# Side-chain replacements in a minibinder against a dirigent protein

The target is a dirigent protein from flowering plants (Mesangiospermae), or possibly one domain of it.

Target sequence: MAETPTTKKSLSFFGLLGMTDNILTEGPEPTSTYLGRSQGLLAASSQEEFTLVMATSFVFKGGNFSGSSLSVLGRNPFMDLVELPIVGGTGAFRFACGFAVVKTHWVNTATHDLIEEYHMTVMHY

Starting binder sequence: SIRIYKDKDDPNLYLVEMTGYVLASPIRWFLVWMDGDGEFWALDLKTGEIFNIEEAAARAASEGESEDARARRLFARRILPILRYAKNN

Predicted structure:
């Protein structure tokens, strides 16, 4: 599990671990309705290029799906358009499957914060 | 926006299309390794701080805790069970 200097030499950062806990909203504007949080663990998973495997849950705290969650587990190569499989969910999304398409909506060039847009297509019972 | 569809052939099946937005703050990155004595260490890439994962995970939350120390503690608590399982199997 532990990685040492190899990640720096390859520019792949192989074995590097990351943690996220981000706000999820209905729209991109600062005044947009709060939906919950996007929380995840990321790992640099390629020795040859910088790419991530990510395990991220969307936890809904408001709106139609409050108390429910959706989870993705997939490869994120940091391209303009990324597809991530939905591997399941809880609450209203029990037995969920589907996919999410992710793209960058906006970038704050001063802080390097960004707004990601998620289009989720979910099938569930 | 949220759109909910029912399958005409299977009334218990739902298709949901939704759009959501994530304010993605910079990811907090750590390098993790195990030393020759079997102890787990991490480098906090934001600050350059090297810390013992077991020690950080055991630390109690405090009012005086910096944002960076809190991030290291929470990371350590999340990863330590995984590291212990891997070491023992």
């Amino acid at each position: 599990m532990a990685e040492t200097p190899t990640t720096k030499k390859s520019l792949s950062f192989f074995g590097l671990l990351g943690m996220t806990d981000n706000i999820l909203t209905e729209g991109p504007e600062p005044t947009s309705t709060y939906l919950g949080r996007s929380q995840g663990l990321l790992a640099a998973s390629s020795q040859e290029e910088f790419t991530l495997v990510m395990a991220t849950s969307f936890v809904f705290k408001g709106g139609n799906f409050s108390g429910s969650s959706l989870s993705v587990l997939g490869r994120n190569p940091f391209m303009d358009l990324v597809e991530l499989p939905i591997v399941g969910g809880t609450g209203a999304f029990r037995f969920a499957c589907g996919f999410a398409v992710v793209k960058t909506h906006w970038v704050n060039t001063a802080t390097h914060d960004l707004i990601e847009e998620y289009h989720m297509t979910v099938m569930h019972y | 926006s949220i759109r909910i569809y029912k399958d005409k052939d299977d009334p218990n099946l739902y298709l949901v299309e939704m759009t959501g937005y994530v304010l993605a703050s910079p990811i907090r990155w750590f390098l993790v390794w195990m030393d020759g004595d079997g102890e787990f260490w991490a480098l906090d890439l934001k600050t350059g701080e090297i810390f013992n994962i077991e020690e950080a995970a055991a630390r109690a939350a405090s009012e005086g805790e910096s944002e960076d120390a809190r991030a290291r503690r929470l990371f350590a608590r999340r990863i330590l069970p995984i590291l212990r399982y891997a070491k023992n199997n």

All structures and binding effects here are computed predictions, and experiments might show otherwise.

## L23Y

Binder L23, in the second strand, becomes tyrosine. The starting design, which is the first incumbent, cannot be placed reliably on the target, so the leucine has no known partners. Should L23Y be adopted, the target is expected to be held about equally tightly.

The larger, aromatic side chain leaves the placement just as uncertain, and the starting design stays.

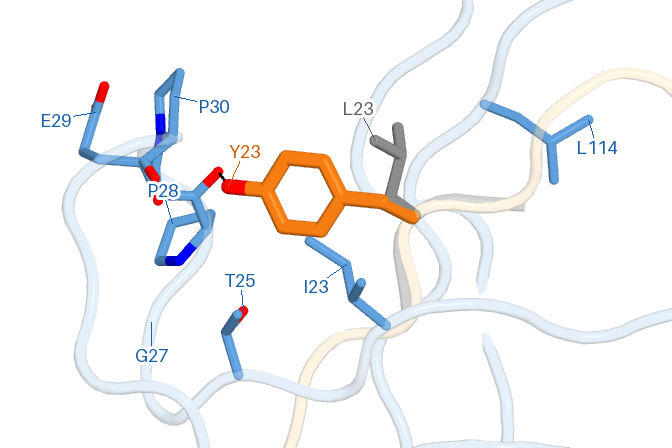
Binder L23Y near target I23, T25 and L114, with the old side chain gray, the new one orange and target residues blue. Dashes in these pictures mark polar contacts in a single prediction; some don't hold up in repeat predictions, and the text doesn't count them.

## S1A

Alanine replaces S1, which opens the binder's first strand and has no assignable contacts. Predicted affinity for the S1A variant stays about the same.

No dependable binding geometry emerges. The serine hydroxyl appears to matter little here, and the replacement is not kept.

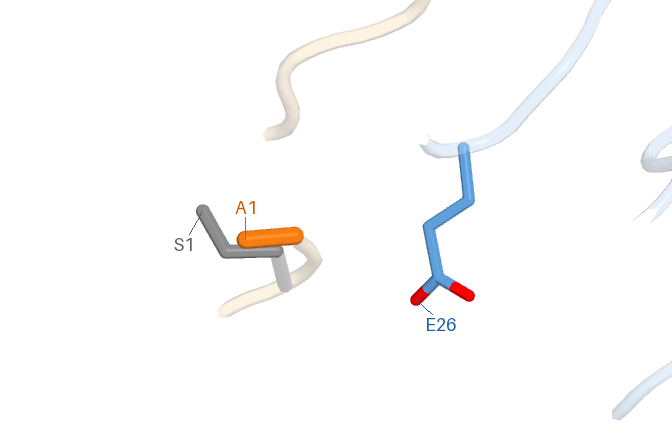
Binder S1A, shown with target E26.

## Y21E and I82M

Binder Y21 in the second strand becomes glutamate, and I82 in the second helix becomes methionine. What either original residue touches is unresolved. If the binder takes on both, its engagement with the target is predicted to be impaired.

The variant has no trustworthy pose to explain this. Trading an aromatic ring for a negative charge is the more drastic change, but its effect cannot be separated from that of I82M. Both are dropped.

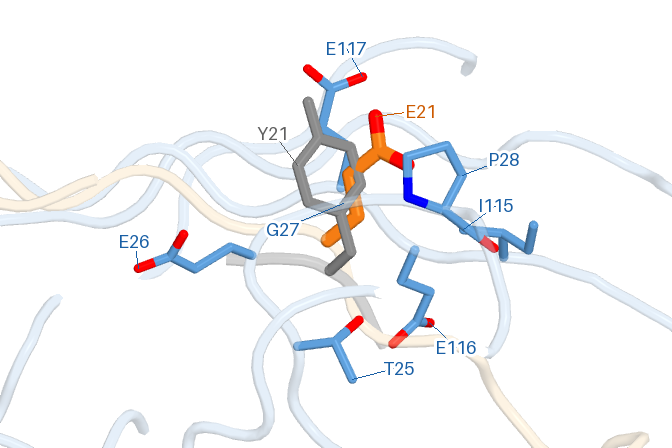
Binder Y21E amid target T25, E26, P28, I115 and E117.

## Y21R and V22K

Neighbouring residues of the binder's second strand, Y21 and V22, become arginine and lysine. Neither has established partners. Should this pair be adopted, the target is expected to be held more weakly.

The complex remains ill defined. Long, positively charged side chains may be poor substitutes for a ring and a compact hydrophobic group, both of which favor strands. The incumbent stands.

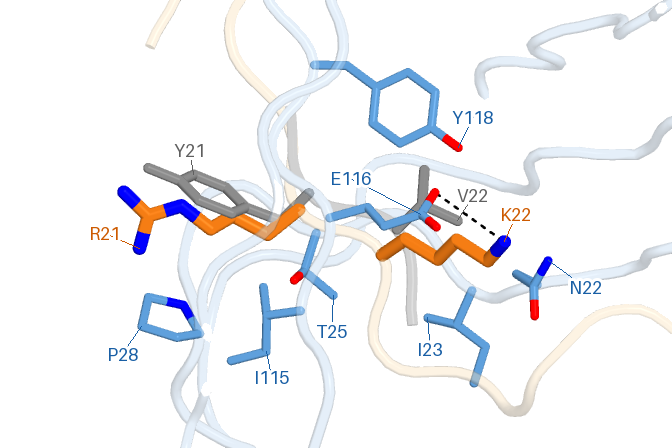
Binder Y21R and V22K with target N22, T25, P28, I115 and Y118.

## R28M and F75L

Methionine replaces R28 in the binder's third strand, and leucine replaces F75 in its second helix, both at sites of undetermined contact. Predicted affinity for this variant is essentially unchanged.

Its position on the target is still uncertain. Both replacements may be tolerated, or their effects may cancel. Neither is carried forward.

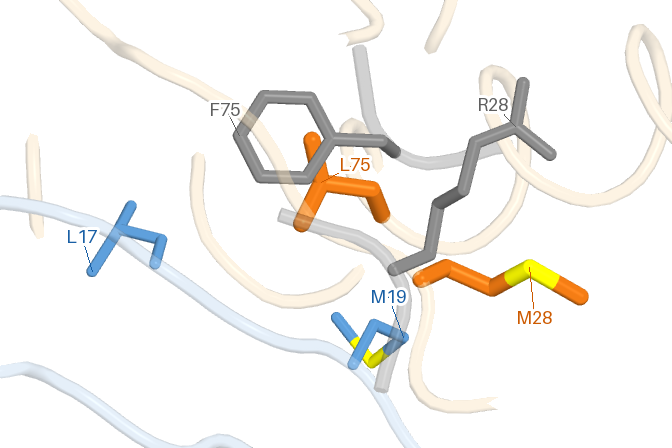
Binder R28M and F75L beside target L17 and M19.

## V16I

Binder V16, a second-strand residue with no defined partners, becomes isoleucine. If the binder takes on V16I, its modelled engagement with the target will likely be preserved.

No contacts can be assigned afterwards either. Both residues are hydrophobic and branched at the beta carbon, which plausibly makes them interchangeable here. Valine stays.

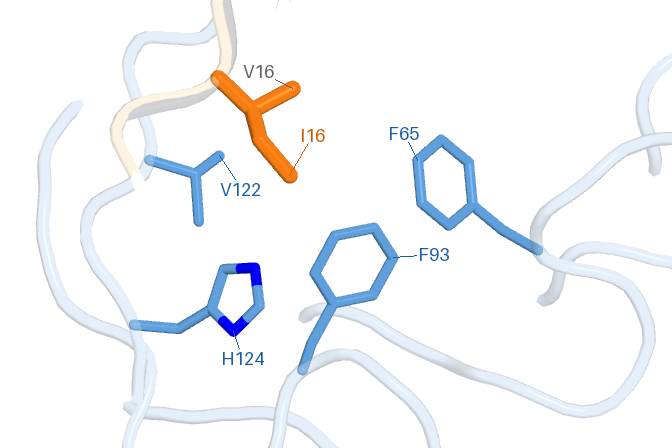
Binder V16I with target F65, F93, V122 and H124.

## R78K

In the binder's second helix, lysine replaces R78, whose contacts are unknown in this incumbent. Should R78K be adopted, the predicted hold on the target will be about as tight as before.

The pose stays unsettled. Since lysine keeps the positive charge, the variant says little about whether charge suits this position. It is set aside.

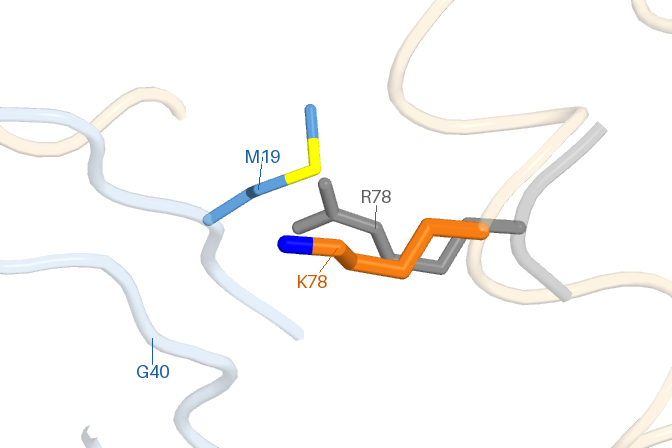
Binder R78K near target M19 and G40.

## Y21R

Arginine now replaces binder Y21 alone, with the tyrosine's partners still unresolved. Predicted affinity for the Y21R variant goes down.

Although it yields no reliable contacts, this variant isolates one position: Y21R is unfavorable without V22K. Together with the pair containing Y21E, it suggests that the second strand prefers the aromatic ring here to a charge of either sign. Tyrosine is retained.

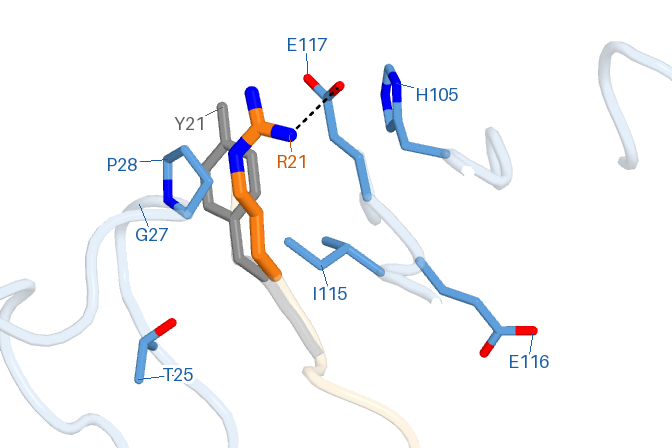
Binder Y21R among target T25, P28, H105, I115 and E117.

## I2V and L13Y

Binder I2 in the first strand shrinks to valine, while L13 in the second becomes tyrosine. Neither can yet be matched to target residues. With both replacements, computed engagement with the target is preserved.

The variant is no easier to place, so there is no structural account of this tolerance. The incumbent is unchanged.

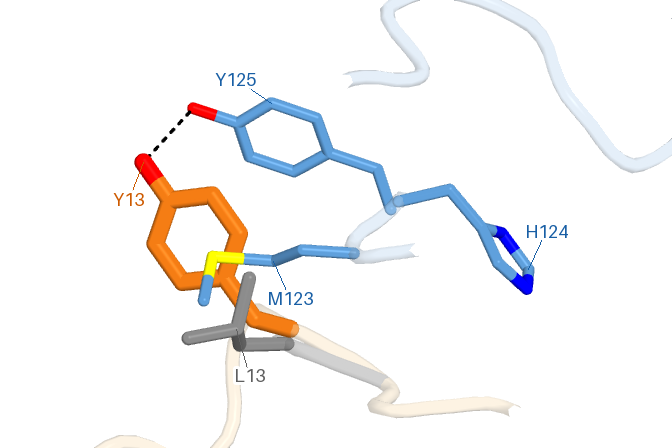
Binder L13Y beside target M123, H124 and Y125.

## V22P and L83N

Proline replaces V22 in the binder's second strand, and asparagine replaces L83 in its second helix. Their original contacts are uncertain. Should both be adopted, the target is predicted to be held more weakly.

No credible pose results. Proline lacks the amide hydrogen used in strand pairing, and asparagine is a poorer helix former than leucine, so either could be responsible. The pair is discarded.

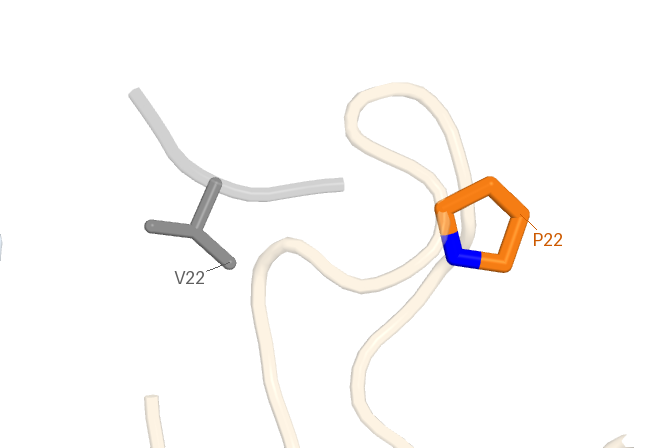
Binder V22P, with the old binder laid onto the new pose and no target residue near enough to draw.

## L15S

Binder L15, in the second strand and without known partners, becomes serine. Predicted affinity for the L15S variant stays about level.

This variant can be placed on the target, and its serine only grazes target V122 and M123. Such marginal contact may explain why side-chain size matters little. The replacement is not kept.

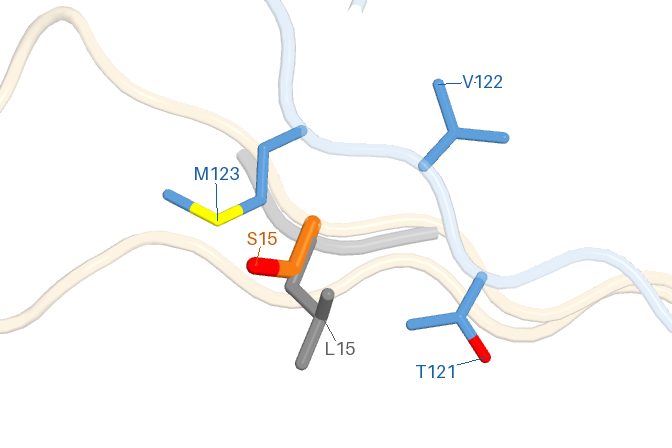
Binder L15S next to target T121, V122 and M123.

## L74D and F75Y

In the binder's second helix, L74 becomes aspartate and F75 becomes tyrosine. The incumbent offers no firm contacts for either. If the binder takes on this pair, its engagement with the target is expected to suffer.

The variant's geometry is also doubtful. Aspartate may destabilize the helix, or the added hydroxyl may be costly to bury, and the pair cannot distinguish these possibilities. Neither is retained.

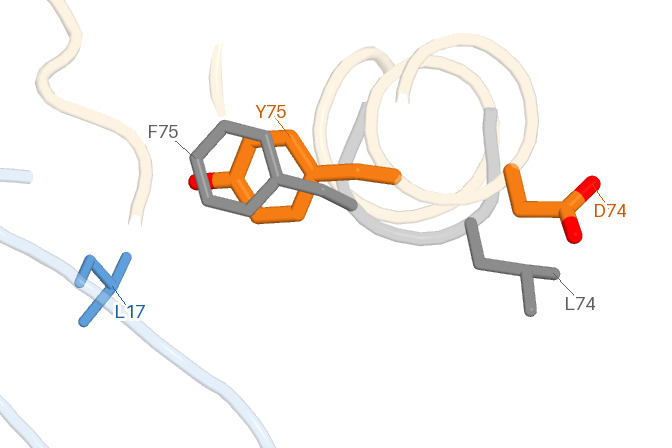
Binder L74D and F75Y with target L17, the old binder laid onto the new pose.

## L13H

Histidine replaces binder L13, whose second-strand contacts remain undefined. Should L13H be adopted, the modelled grip on the target will be much the same.

No clear docking arrangement appears. Together with the earlier pair containing L13Y, this suggests that the position accepts rings with polar groups. Leucine stays.

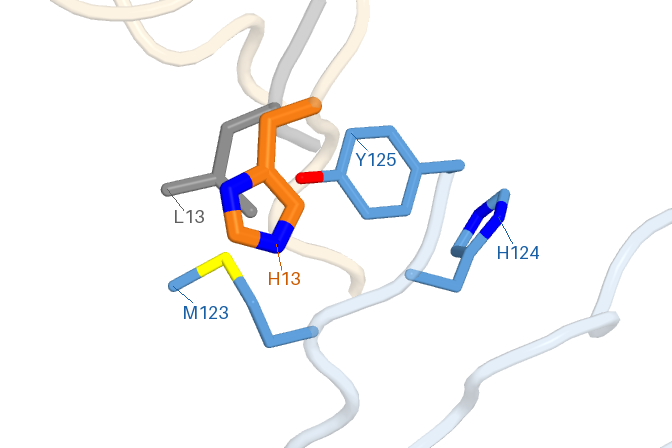
Binder L13H near target M123, H124 and Y125.

## M18F

Binder M18, in the second strand, becomes phenylalanine. The methionine has no partners that can be named so far. Predicted affinity for the M18F variant holds roughly steady.

The new ring rests against target F60 and M120, and its backbone hydrogen-bonds to that of M120. This nonpolar patch probably accepts either hydrophobic residue, and the backbone bond needs no particular side chain. Methionine is kept.

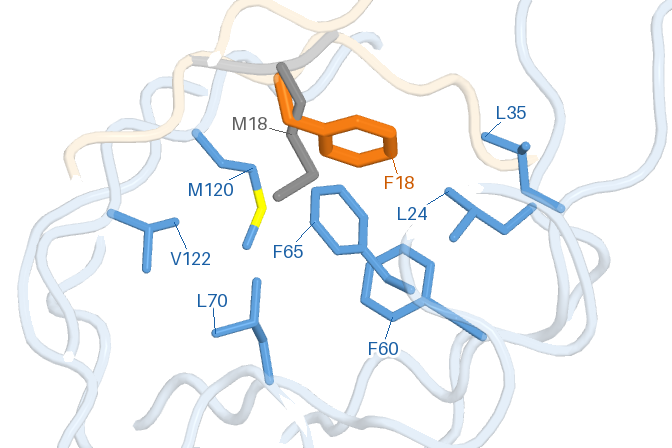
Binder M18F among target F60, F65, L70, M120 and V122.

## L74W

Tryptophan replaces L74 in the binder's second helix, where contacts are still unassigned. If the binder takes on L74W, its engagement with the target is predicted to be preserved.

The placement remains ambiguous. Tolerance of so large a ring hints that the position is not tightly enclosed. The starting design remains the incumbent.

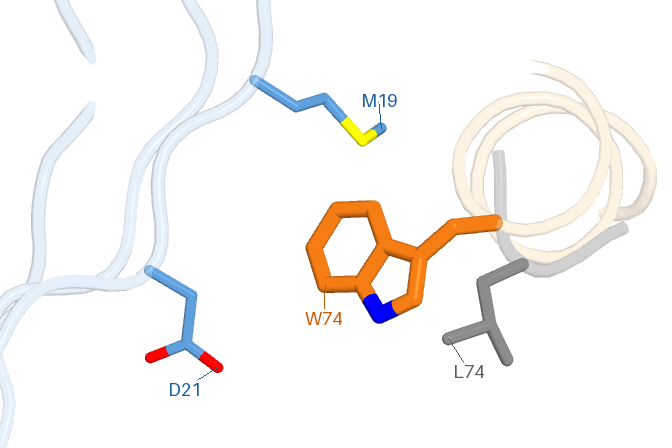
Binder L74W near target M19 and D21.

## I4T

Binder I4, a first-strand residue with no established partners, becomes threonine. Should I4T be adopted, the target is expected to be held more tightly.

The binder now has a defined pose, yet T4 makes no persistent contact with the target, so direct contacts do not explain the gain. Threonine keeps beta branching while being smaller and more polar, and it may alter how the binder's own strands settle. This variant becomes the incumbent.

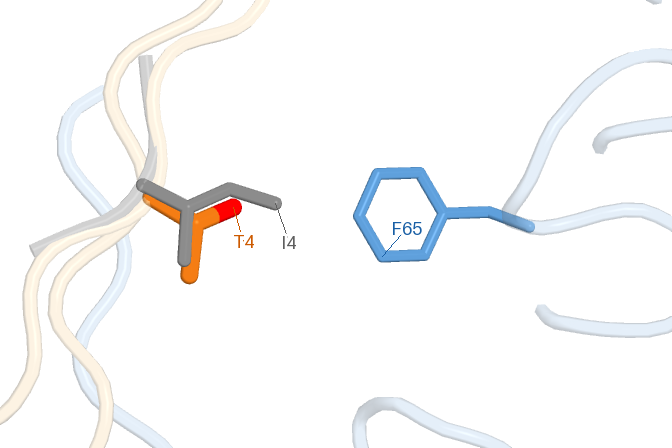
Binder I4T, shown with target F65.

## P26Y

Tyrosine replaces P26, a binder loop residue that lies against target H112 and D113 in the I4T incumbent. Predicted affinity for the P26Y variant goes down.

The binder can no longer be placed with confidence. Proline's restricted backbone may shape the loop between the second and third strands, or tyrosine may be too bulky for the site. The incumbent keeps its proline.

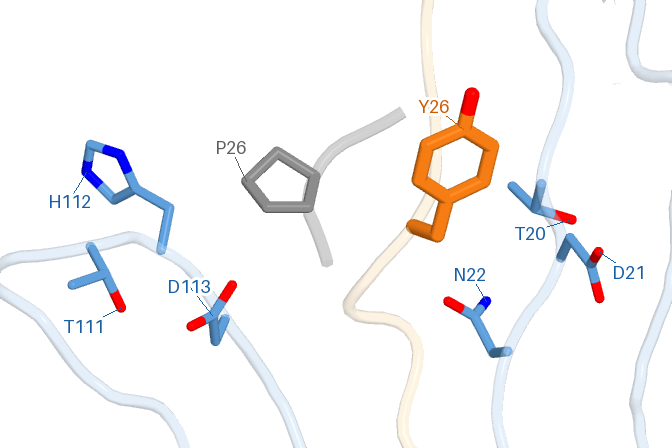
Binder P26Y laid onto the earlier design's pose, near target N22, T111, H112 and D113.

## L23V and R78M

Binder L23 becomes valine and R78 becomes methionine. In the second strand, the leucine touches target I115 and shares a backbone hydrogen bond with target I23. In the second helix, the arginine leans on target M19. If the binder takes on both, its modelled engagement with the target will likely be enhanced.

Valine keeps the backbone bond but gives up target I115, while methionine meets target M19, G40 and L41. Elsewhere, binder I2 gains target N64, binder M18 exchanges target L70 for F65, binder V22 exchanges target S38 for L24, and binder T19 loses target E117.

An uncharged, flexible chain plausibly suits the nonpolar patch at target M19 and L41 better than arginine or lysine, and valine may steady the strand. Neither replacement is tested alone, so neither can claim the gain. Both join I4T in the incumbent.

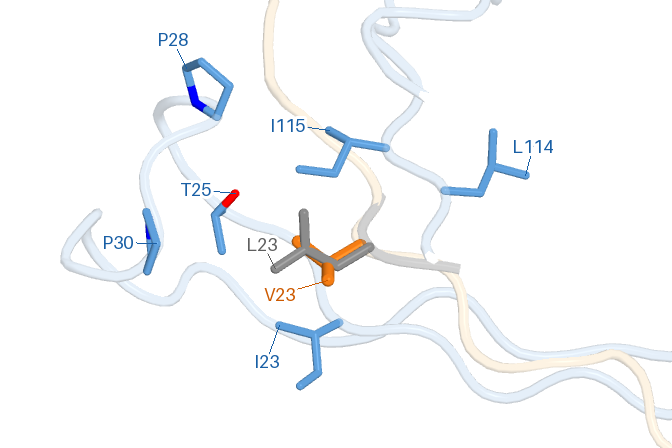
Binder L23V with target I23, T25, L114 and I115.

## L31R

Arginine replaces L31, which sits in the binder's third strand against target L16. Should L31R be adopted, the target is predicted to be held more tightly.

Arginine still contacts target L16. Meanwhile, binder V22 gains target F58, and binder W29 gains target F13 and A44. The arginine's hydrocarbon stem may preserve the packing while its charged tip faces water. No salt bridge appears, so the benefit may come from a shift in how the binder sits. The replacement is carried forward.

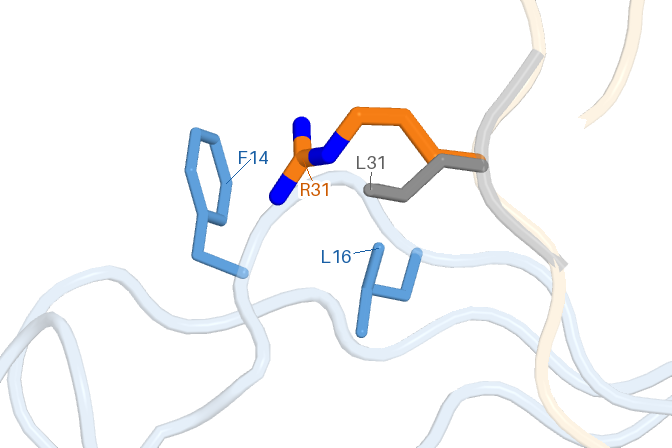
Binder L31R beside target F14 and L16.

## The resulting design

The best design combines I4T, L23V, L31R and R78M. It is predicted to bind far better than the starting design, with moderate confidence in the modelled interface.

Final binder sequence: SIRTYKDKDDPNLYLVEMTGYVVASPIRWFRVWMDGDGEFWALDLKTGEIFNIEEAAARAASEGESEDARARRLFARMILPILRYAKNN

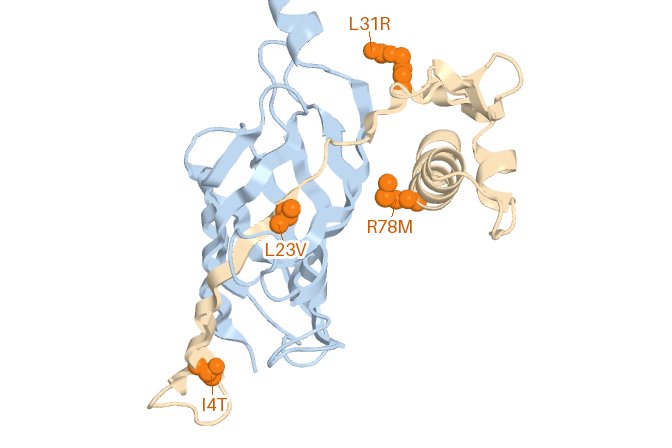
The final complex, with the target pale blue, the binder pale orange and side chains that differ from the start as orange spheres.

## What this target wants from a binder

The predictions favor strand pairing reinforced by hydrophobic packing. Binder Y14, V16, M18, G20, V22 and A24 form backbone hydrogen bonds with target H124, V122, M120, Y118, E116 and L114, respectively. Binder Y21 and V23 pair with target T25 and I23, and binder R28 and F30 with target M19 and L17.

Along the binder's second strand, the favored side chains are hydrophobic at positions 16, 18 and 22, facing a surface that includes target F58, F60 and F65. Tyrosine is favored at binder position 21, against target P28, H105 and I115, and proline at 26, beside target H112. Binder W29 spreads its large ring over a patch including target F13, L16, F50 and L52, although no variant tests it. From the helix, nonpolar binder F75, M78 and I79 cover target L17, M19 and L41. Threonine at binder position 4 and arginine at 31 each improve predicted binding, probably indirectly.

The predictions argue against charge at binder position 21 and tyrosine at 26. They also disfavor lysine or proline at 22 and the combination of L74D with F75Y, though that evidence comes only from paired replacements.